A lysine on one of the target's strands stood out at this site, because its long hydrocarbon stem and charged tip offered a binder two kinds of chemistry to work with. The target was MetN, the ATP-binding protein of a methionine importer from Gammaproteobacteria, possibly just one domain of it, and the binder was a nanobody of 122 residues. Every structure and every change in binding that I describe came from a computational model, and none was observed in an experiment.

The target sequence was: MSEVFSHPKTPLAQQFIQSTLHLDIPDDYQARLKPTALPDSVPMLRMEFTGHSVDAPLLSETARRFNVNNNIISAQMDYAGGVKFGIMLTEMHGTQEDTQAAIAWLQENHVKVEVLGYV

The starting nanobody was: QVQLQESGGGLVQPGGSLTLSCAASGYTFTIYNFGWFRQAPGKENEGVAAINYWGDRITYADSVKGRFTISRDNAKDTVYLRMNSLKPEDTAIYYCASGLVFSRDPAAYDYWGQGTQVTVSS

Co-folded model of the target and the binder:
Amino acid sequence: MSEVFSHPKTPLAQQFIQSTLHLDIPDDYQARLKPTALPDSVPMLRMEFTGHSVDAPLLSETARRFNVNNNIISAQMDYAGGVKFGIMLTEMHGTQEDTQAAIAWLQENHVKVEVLGYV
Amino acid sequence: QVQLQESGGGLVQPGGSLTLSCAASGYTFTIYNFGWFRQAPGKENEGVAAINYWGDRITYADSVKGRFTISRDNAKDTVYLRMNSLKPEDTAIYYCASGLVFSRDPAAYDYWGQGTQVTVSS
Repeated sequence: MSEVFSHPKTPLAQQFIQSTLHLDIPDDYQARLKPTALPDSVPMLRMEFTGHSVDAPLLSETARRFNVNNNIISAQMDYAGGVKFGIMLTEMHGTQEDTQAAIAWLQENHVKVEVLGYV
Repeated sequence: QVQLQESGGGLVQPGGSLTLSCAASGYTFTIYNFGWFRQAPGKENEGVAAINYWGDRITYADSVKGRFTISRDNAKDTVYLRMNSLKPEDTAIYYCASGLVFSRDPAAYDYWGQGTQVTVSS
């Protein structure tokens, strides 16, 4: 049985991520970043792992489930107490439909995903 | 396909209040950010307020800060704009919009409603 409703989020983990972990967008990505998808662009994502994520290979699962490819640009991740937490910047290659489905799936698995724009 | 429908506009006296609603359908509400925009005659489209998918990032135009409040109710697939202390310069057609990038820039928004008129006059 899923424990989604029996594991409340901790404010301290979220405060730690917000106050301690920070990833700047590299300058060359910042220069290319657009607010709207163009035909040959892909979404750039910020993913936050707060210790409530399912213990599974979430990025590789998106590739199998949704036919997307994740390219990790930068990450600050740690593992303690049996849980993964941190921040990751990625670009996700795939069709718009597939990338949107993958993002929704990641959020159902307790990864906070923000689309920063398109590159 | 995605549909956005605004409601709640109307005529109100200066100092009055209105709450606009935006009903969303045709896609997963939980991955989209929402914005409220307004266009007065002879003026460019102004980003009034925006709220991200998580509801924890919100931004307002300086001209409405402290008077307007954006919120979202994911259970009802609805976004709101509560407008207090209305002024004649708030008179405009108000549009709800949605997109994947959090912004008050209209270029970031993929889907737009048809608009609802708000008129503030005595």

I number each chain sequentially, without an antibody numbering scheme. That lysine was the target's Lys112, and the site stretched from its strand to a helix and a loop. From the binder's CDR1, Ile31 lay against the helix at Gln100 and Ala104, while Tyr32 hydrogen-bonded to Gln100. From CDR2, Tyr53 and Trp54 rested on the target's Gln107, Trp54 and Asp56 both met Lys112, and Arg57 paired with Glu114. From CDR3, Leu100 leaned on the target's Gln100 and Val115, Val101 on Leu116, and Ala107 made a backbone hydrogen bond to Thr36.

A script chose the swaps, and each step was compared with the best design up to that point, which I call the template.

The first step was F34Q, which, when placed in the template, left predicted binding about where it was. Neither the phenylalanine nor the glutamine at this CDR1 position had a steady contact with the target. Nearby, the binder's Tyr53 settled against the target's Val113 and hydrogen-bonded to its backbone, while Trp54 lost its contact with Gln107. Perhaps those changes offset each other. The template stayed as it was.

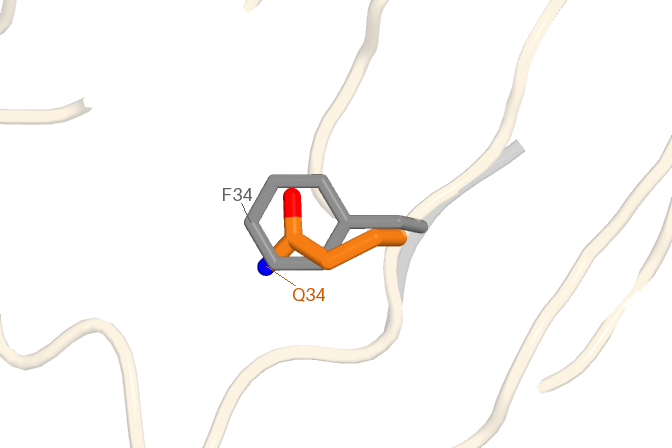
The binder's F34Q swap, with no target residue near enough to draw, in the close-up colours of gray for the old side chain, orange for the new and blue for the target. In every panel, a dashed line is a polar contact in that particular model; only those that persist from model to model count as bonds in the text.

Once the binder acquired T28K, the complex was predicted to be far more stable. Thr28, in CDR1, had made no lasting contact, whereas the lysine formed a salt bridge with Glu97 on the target's helix. The natural inference was that a long, positive side chain could reach an acid that a short, neutral one could not. This design became the template.

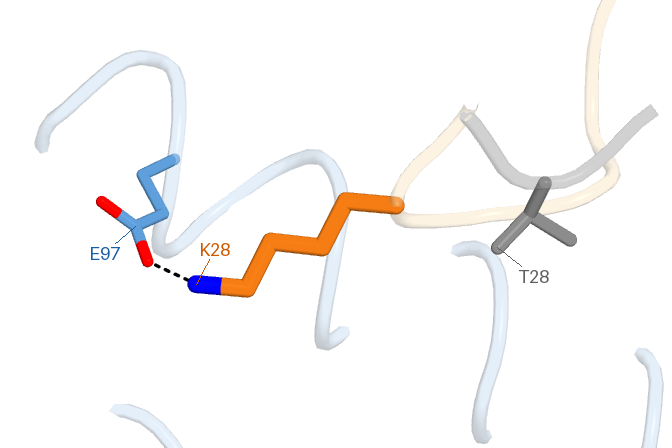
T28K and the target's Glu97, with the old binder laid onto the new pose.

Computationally, the binder carrying T30S bound much less favorably than the template. This CDR1 swap removed just a methyl group, and both residues only grazed the target's Gln107. The differences lay elsewhere. The binder's Lys28 lost its bridge to Glu97, and Phe29 came away from the target's Gln100 and Ala101, although Tyr53 gained contacts with Gln107 and Val113. The branched threonine may have helped hold CDR1 against the helix, and it was retained.

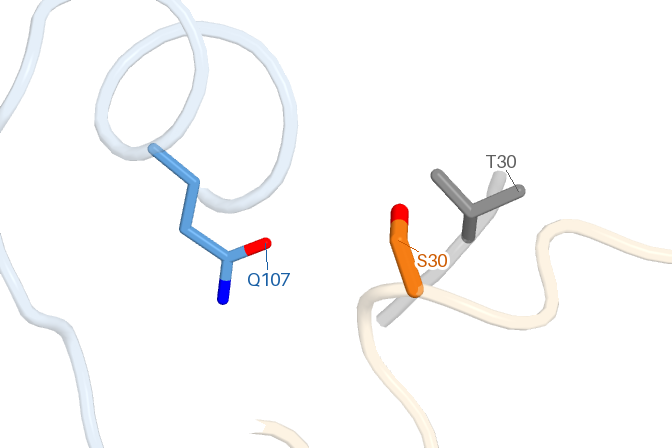
T30S beside the target's Gln107.

For the W54F variant, the predicted verdict was strongly detrimental. The CDR2 tryptophan had lain against the target's Gln107 and Lys112, and with phenylalanine the model could not place the binder with confidence. A smaller ring might have covered that polar surface less well, but there were no dependable new contacts to test the idea against. The swap was dropped.

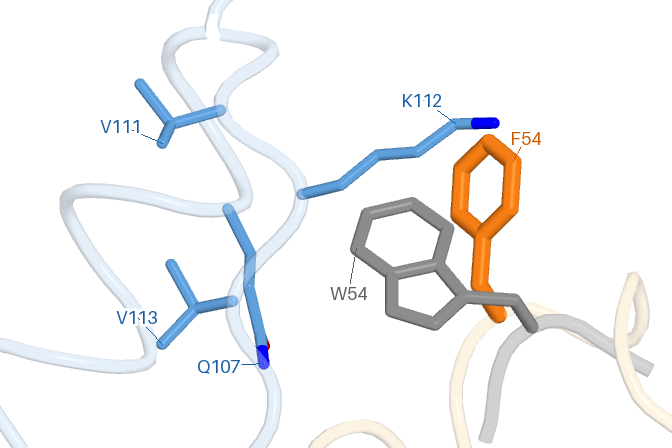
W54F with the target's Gln107, Val111, Lys112 and Val113.

Placing F34Q/W54D in the template shifted predicted binding favorably. Gln34 again had no steady partner, while Asp54 replaced the tryptophan's packing with a salt bridge to the target's Lys112, joining the binder's Asp56 there. Tyr53 gained the hydrogen bond to the backbone of the target's Val113, and the design advanced even though Lys28 lost its bridge and Phe29 its helix contacts. Since F34Q alone had made little difference in the starting design, the aspartate was the likelier cause, presumably by answering the lysine's charge. Both swaps went into the template.

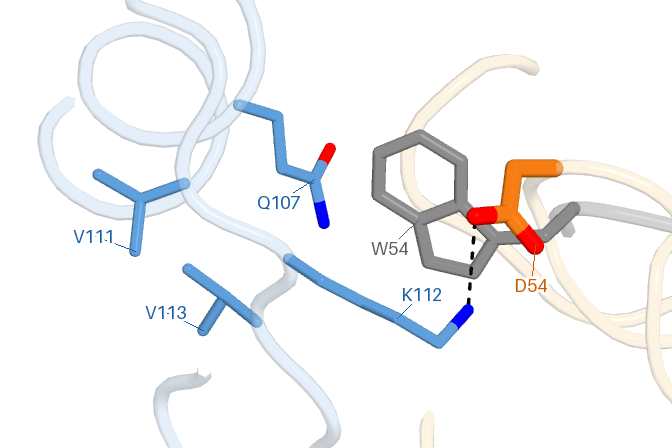
W54D with the target's Gln107, Val111, Lys112 and Val113.

With Y32N/A108Q, the complex was expected to be far less stable. In CDR1, Tyr32 had both packed against and hydrogen-bonded to the target's Gln100, and in CDR3, Ala108 had just brushed Pro35 and Thr36. The variant gave no trustworthy pose. Asparagine may have been too short to stand in for tyrosine, or glutamine too large beside the target's loop, but the two effects could not be separated. Neither swap was kept.

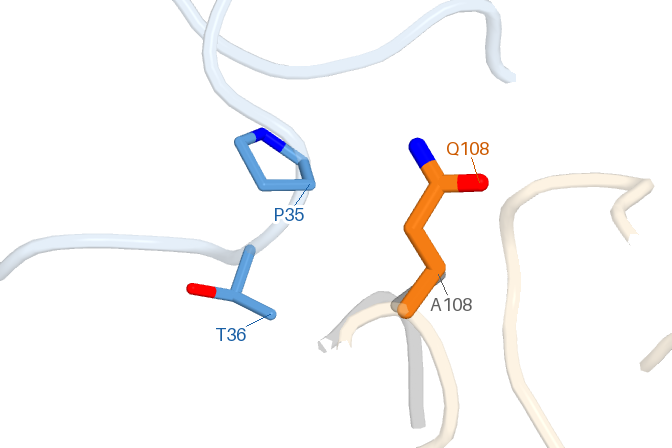
A108Q next to the target's Pro35 and Thr36.

In the calculation, the binder carrying D54Y compared very unfavorably with the template. The tyrosine packed against the target's Lys112, where the aspartate had formed a salt bridge. Tryptophan, phenylalanine and tyrosine had now all been tried here, and the pattern suggested that pairing with the lysine's charge was worth more than laying a ring against it. Asp54 stayed.

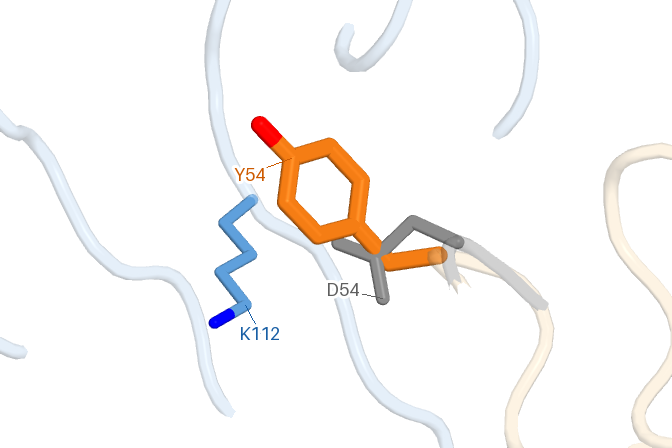
D54Y and the target's Lys112, with the old binder laid onto the new pose.

The model judged the Y53E variant detrimental. In CDR2, Tyr53 had spanned helix and strand, resting on the target's Gln107 and Val113 and hydrogen-bonding to the latter's backbone. Glutamate gave that up for a salt bridge with Lys112. With the binder's Asp54 and Asp56 already attending to that lysine, another acid probably added too little to repay the loss. The template kept its tyrosine.

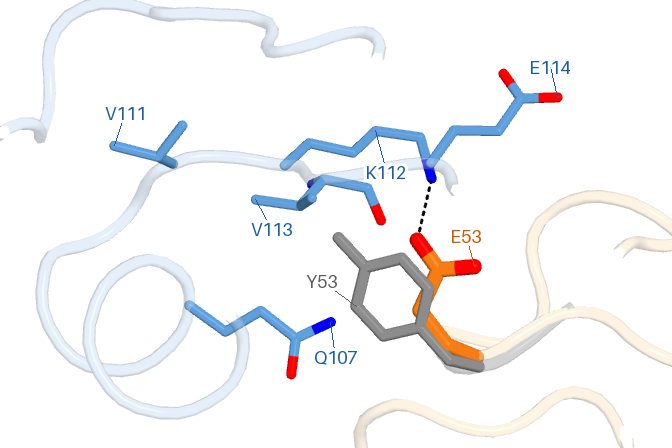
Y53E with the target's Gln107 and Val111 through Glu114.

Introducing F102I shifted predicted binding unfavorably. Phe102, in CDR3, had only skimmed the target's Val115, and isoleucine made no steady contact at all. The neighboring Val101 also lost its packing against the target's Pro35, so the ring may have mattered mainly by supporting the shape of CDR3. The swap was set aside.

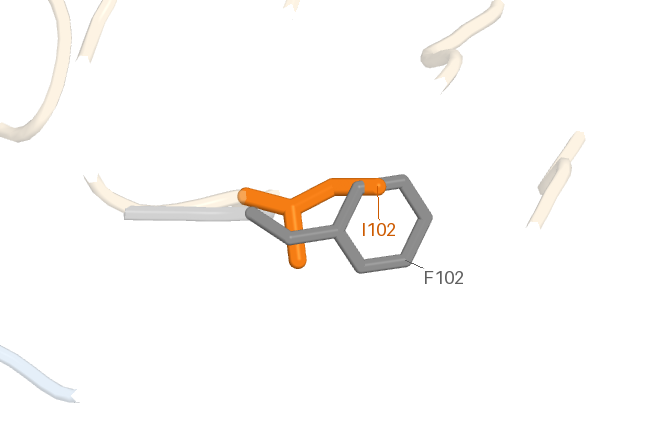
F102I, with no target residue close enough to be drawn.

When the binder took on L100A/A107S, the modelled complex became much less stable. Both swaps were in CDR3. Leu100 had packed between the target's Gln100 and Val115, whereas alanine touched Val115 and Tyr118 and no longer reached Gln100. At binder position 107, serine had the same glancing contact with the target's Pro35 and Thr36 as alanine. The shortened leucine was the more obvious suspect, though the pair did not prove it. The template was unchanged.

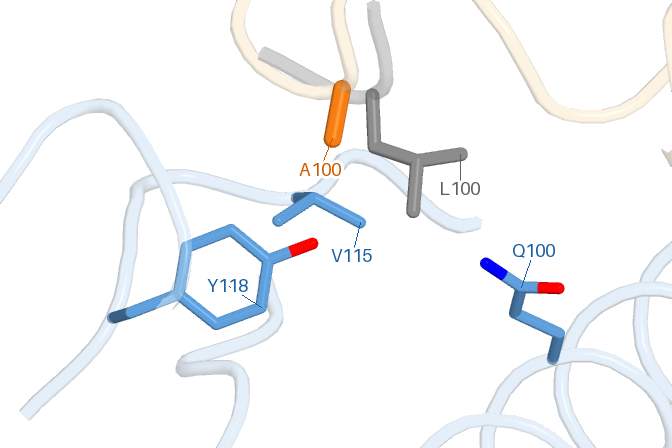
L100A among the target's Gln100, Val115 and Tyr118.

The binder carrying L100F was computed to bind far less favorably than the template. Phenylalanine kept the leucine's partners, the target's Gln100 and Val115, but the binder's Ile31 lost its packing on that glutamine and Tyr32 its hydrogen bond. Lys28 picked up a salt bridge to the target's Glu108. I inferred that the bulkier ring disturbed the seating of CDR1. Together with the alanine variant, this suggested a space suited to something of leucine's size, and leucine remained.

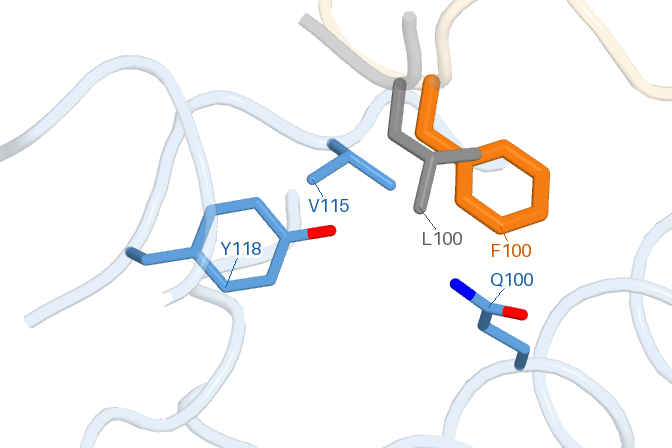
L100F among the target's Gln100, Val115 and Tyr118.

For K28R, the computed verdict was beneficial. In the template, this CDR1 lysine had been lying against the target's Ala104, without its earlier salt bridge. Arginine restored the bridge to Glu97 and also packed along Gln100 and Ala101. Its greater reach and broad, flat charged group plausibly let it do both jobs at once. This design became the template.

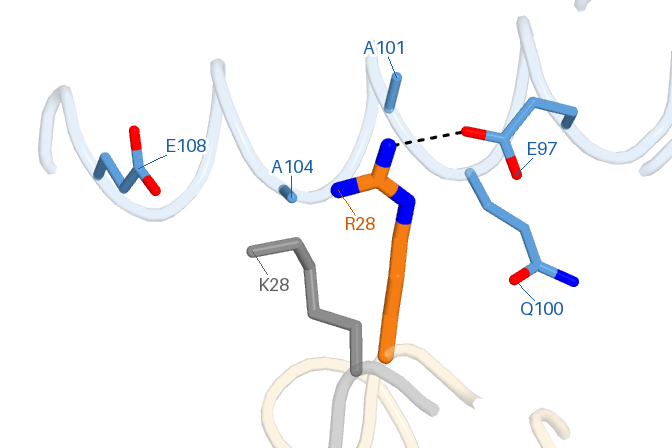
K28R with the target's Glu97, Gln100, Ala101, Ala104 and Glu108.

Putting D110E into the template left predicted binding essentially unchanged. The CDR3 aspartate had grazed the target's Thr36, and the glutamate grazed Gln96 instead. Keeping the charge while exchanging one marginal contact for another apparently mattered little, and the template kept Asp110.

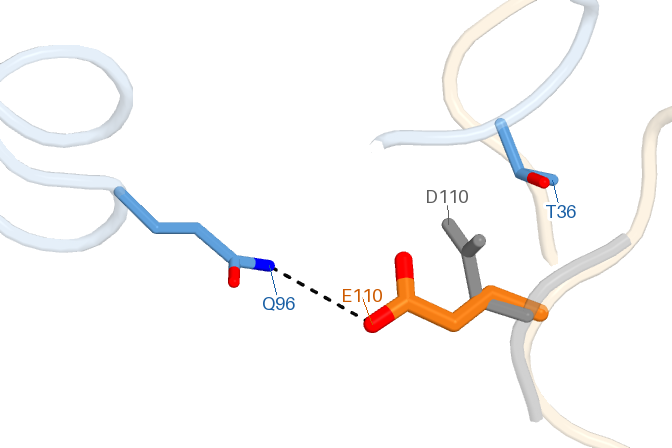
D110E with the target's Thr36 and Gln96.

With R28P/D56Y in the binder, the complex was predicted to be far less stable. In CDR1, proline gave up the arginine's bridge to the target's Glu97 and its packing along the helix, leaving only a faint touch on Gln100. In CDR2, tyrosine gave up the bridge from Asp56 to the target's Lys112 and found no steady partner. Either loss could have been costly, and I could not divide the blame. Both swaps were discarded.

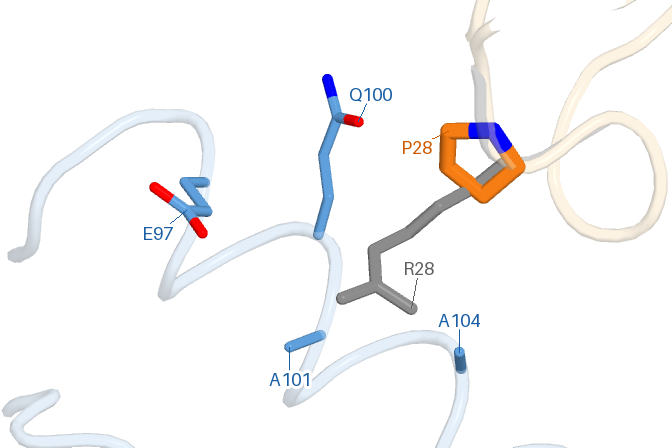
R28P with the target's Glu97, Gln100, Ala101 and Ala104.

Computationally, the binder carrying I31T bound unfavorably compared with the template. Ile31, in CDR1, had nestled among the target's Gln100, Ile103, Ala104 and Gln107. Threonine traded that for a hydrogen bond to Gln107, and the binder's Arg28 and Tyr32 also stopped packing against Gln100. This face of the helix seemed to value nonpolar coverage above an added polar bond, so isoleucine stayed.

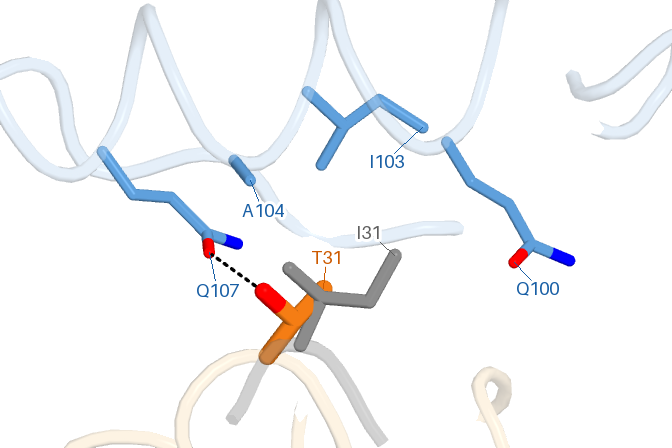
I31T with the target's Gln100, Ile103, Ala104 and Gln107.

The best design overall was therefore the one from the K28R step, which differed from the start by T28R/F34Q/W54D. It was predicted to bind far better than the starting nanobody, and its interface was modelled with confidence.

Its sequence was: QVQLQESGGGLVQPGGSLTLSCAASGYRFTIYNQGWFRQAPGKENEGVAAINYDGDRITYADSVKGRFTISRDNAKDTVYLRMNSLKPEDTAIYYCASGLVFSRDPAAYDYWGQGTQVTVSS

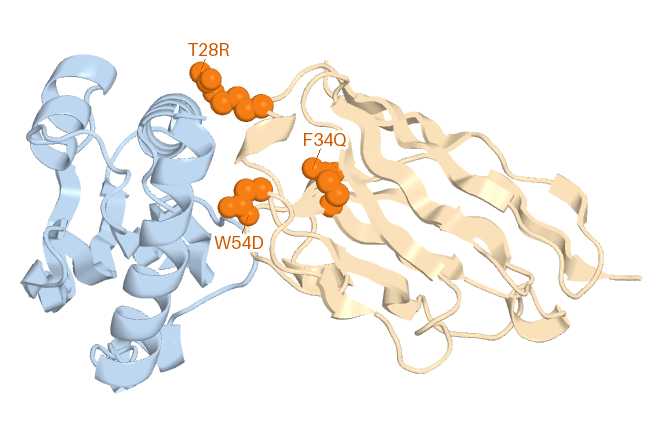
The whole final complex, with the target in pale blue, the binder in pale orange and the side chains that differ from the start as orange spheres.

So what did this target want? The predictions favored matching charges at separate ends of the site: a long positive side chain, preferably arginine, at binder position 28 for the target's Glu97, and aspartate at 54, alongside Asp56, for Lys112. The binder's Arg57 paired with the target's Glu114, though it was never varied.

In between, they favored close packing, with a nonpolar isoleucine at binder position 31 on the helix, tyrosine at 53 against the target's Gln107 and Val113, and a medium-sized leucine at 100 between the target's Gln100 and Val115. The binder's Tyr32 and Val101 completed that surface, but neither was tested alone.

The predictions argued against returning to a ring at binder position 54, adding bulk at 100, or trading broad packing at 31 or 53 for a lone polar interaction. They also favored leaving the binder's Thr30 and Phe102 in place, since residues that hardly met the target still appeared to support the ones that did.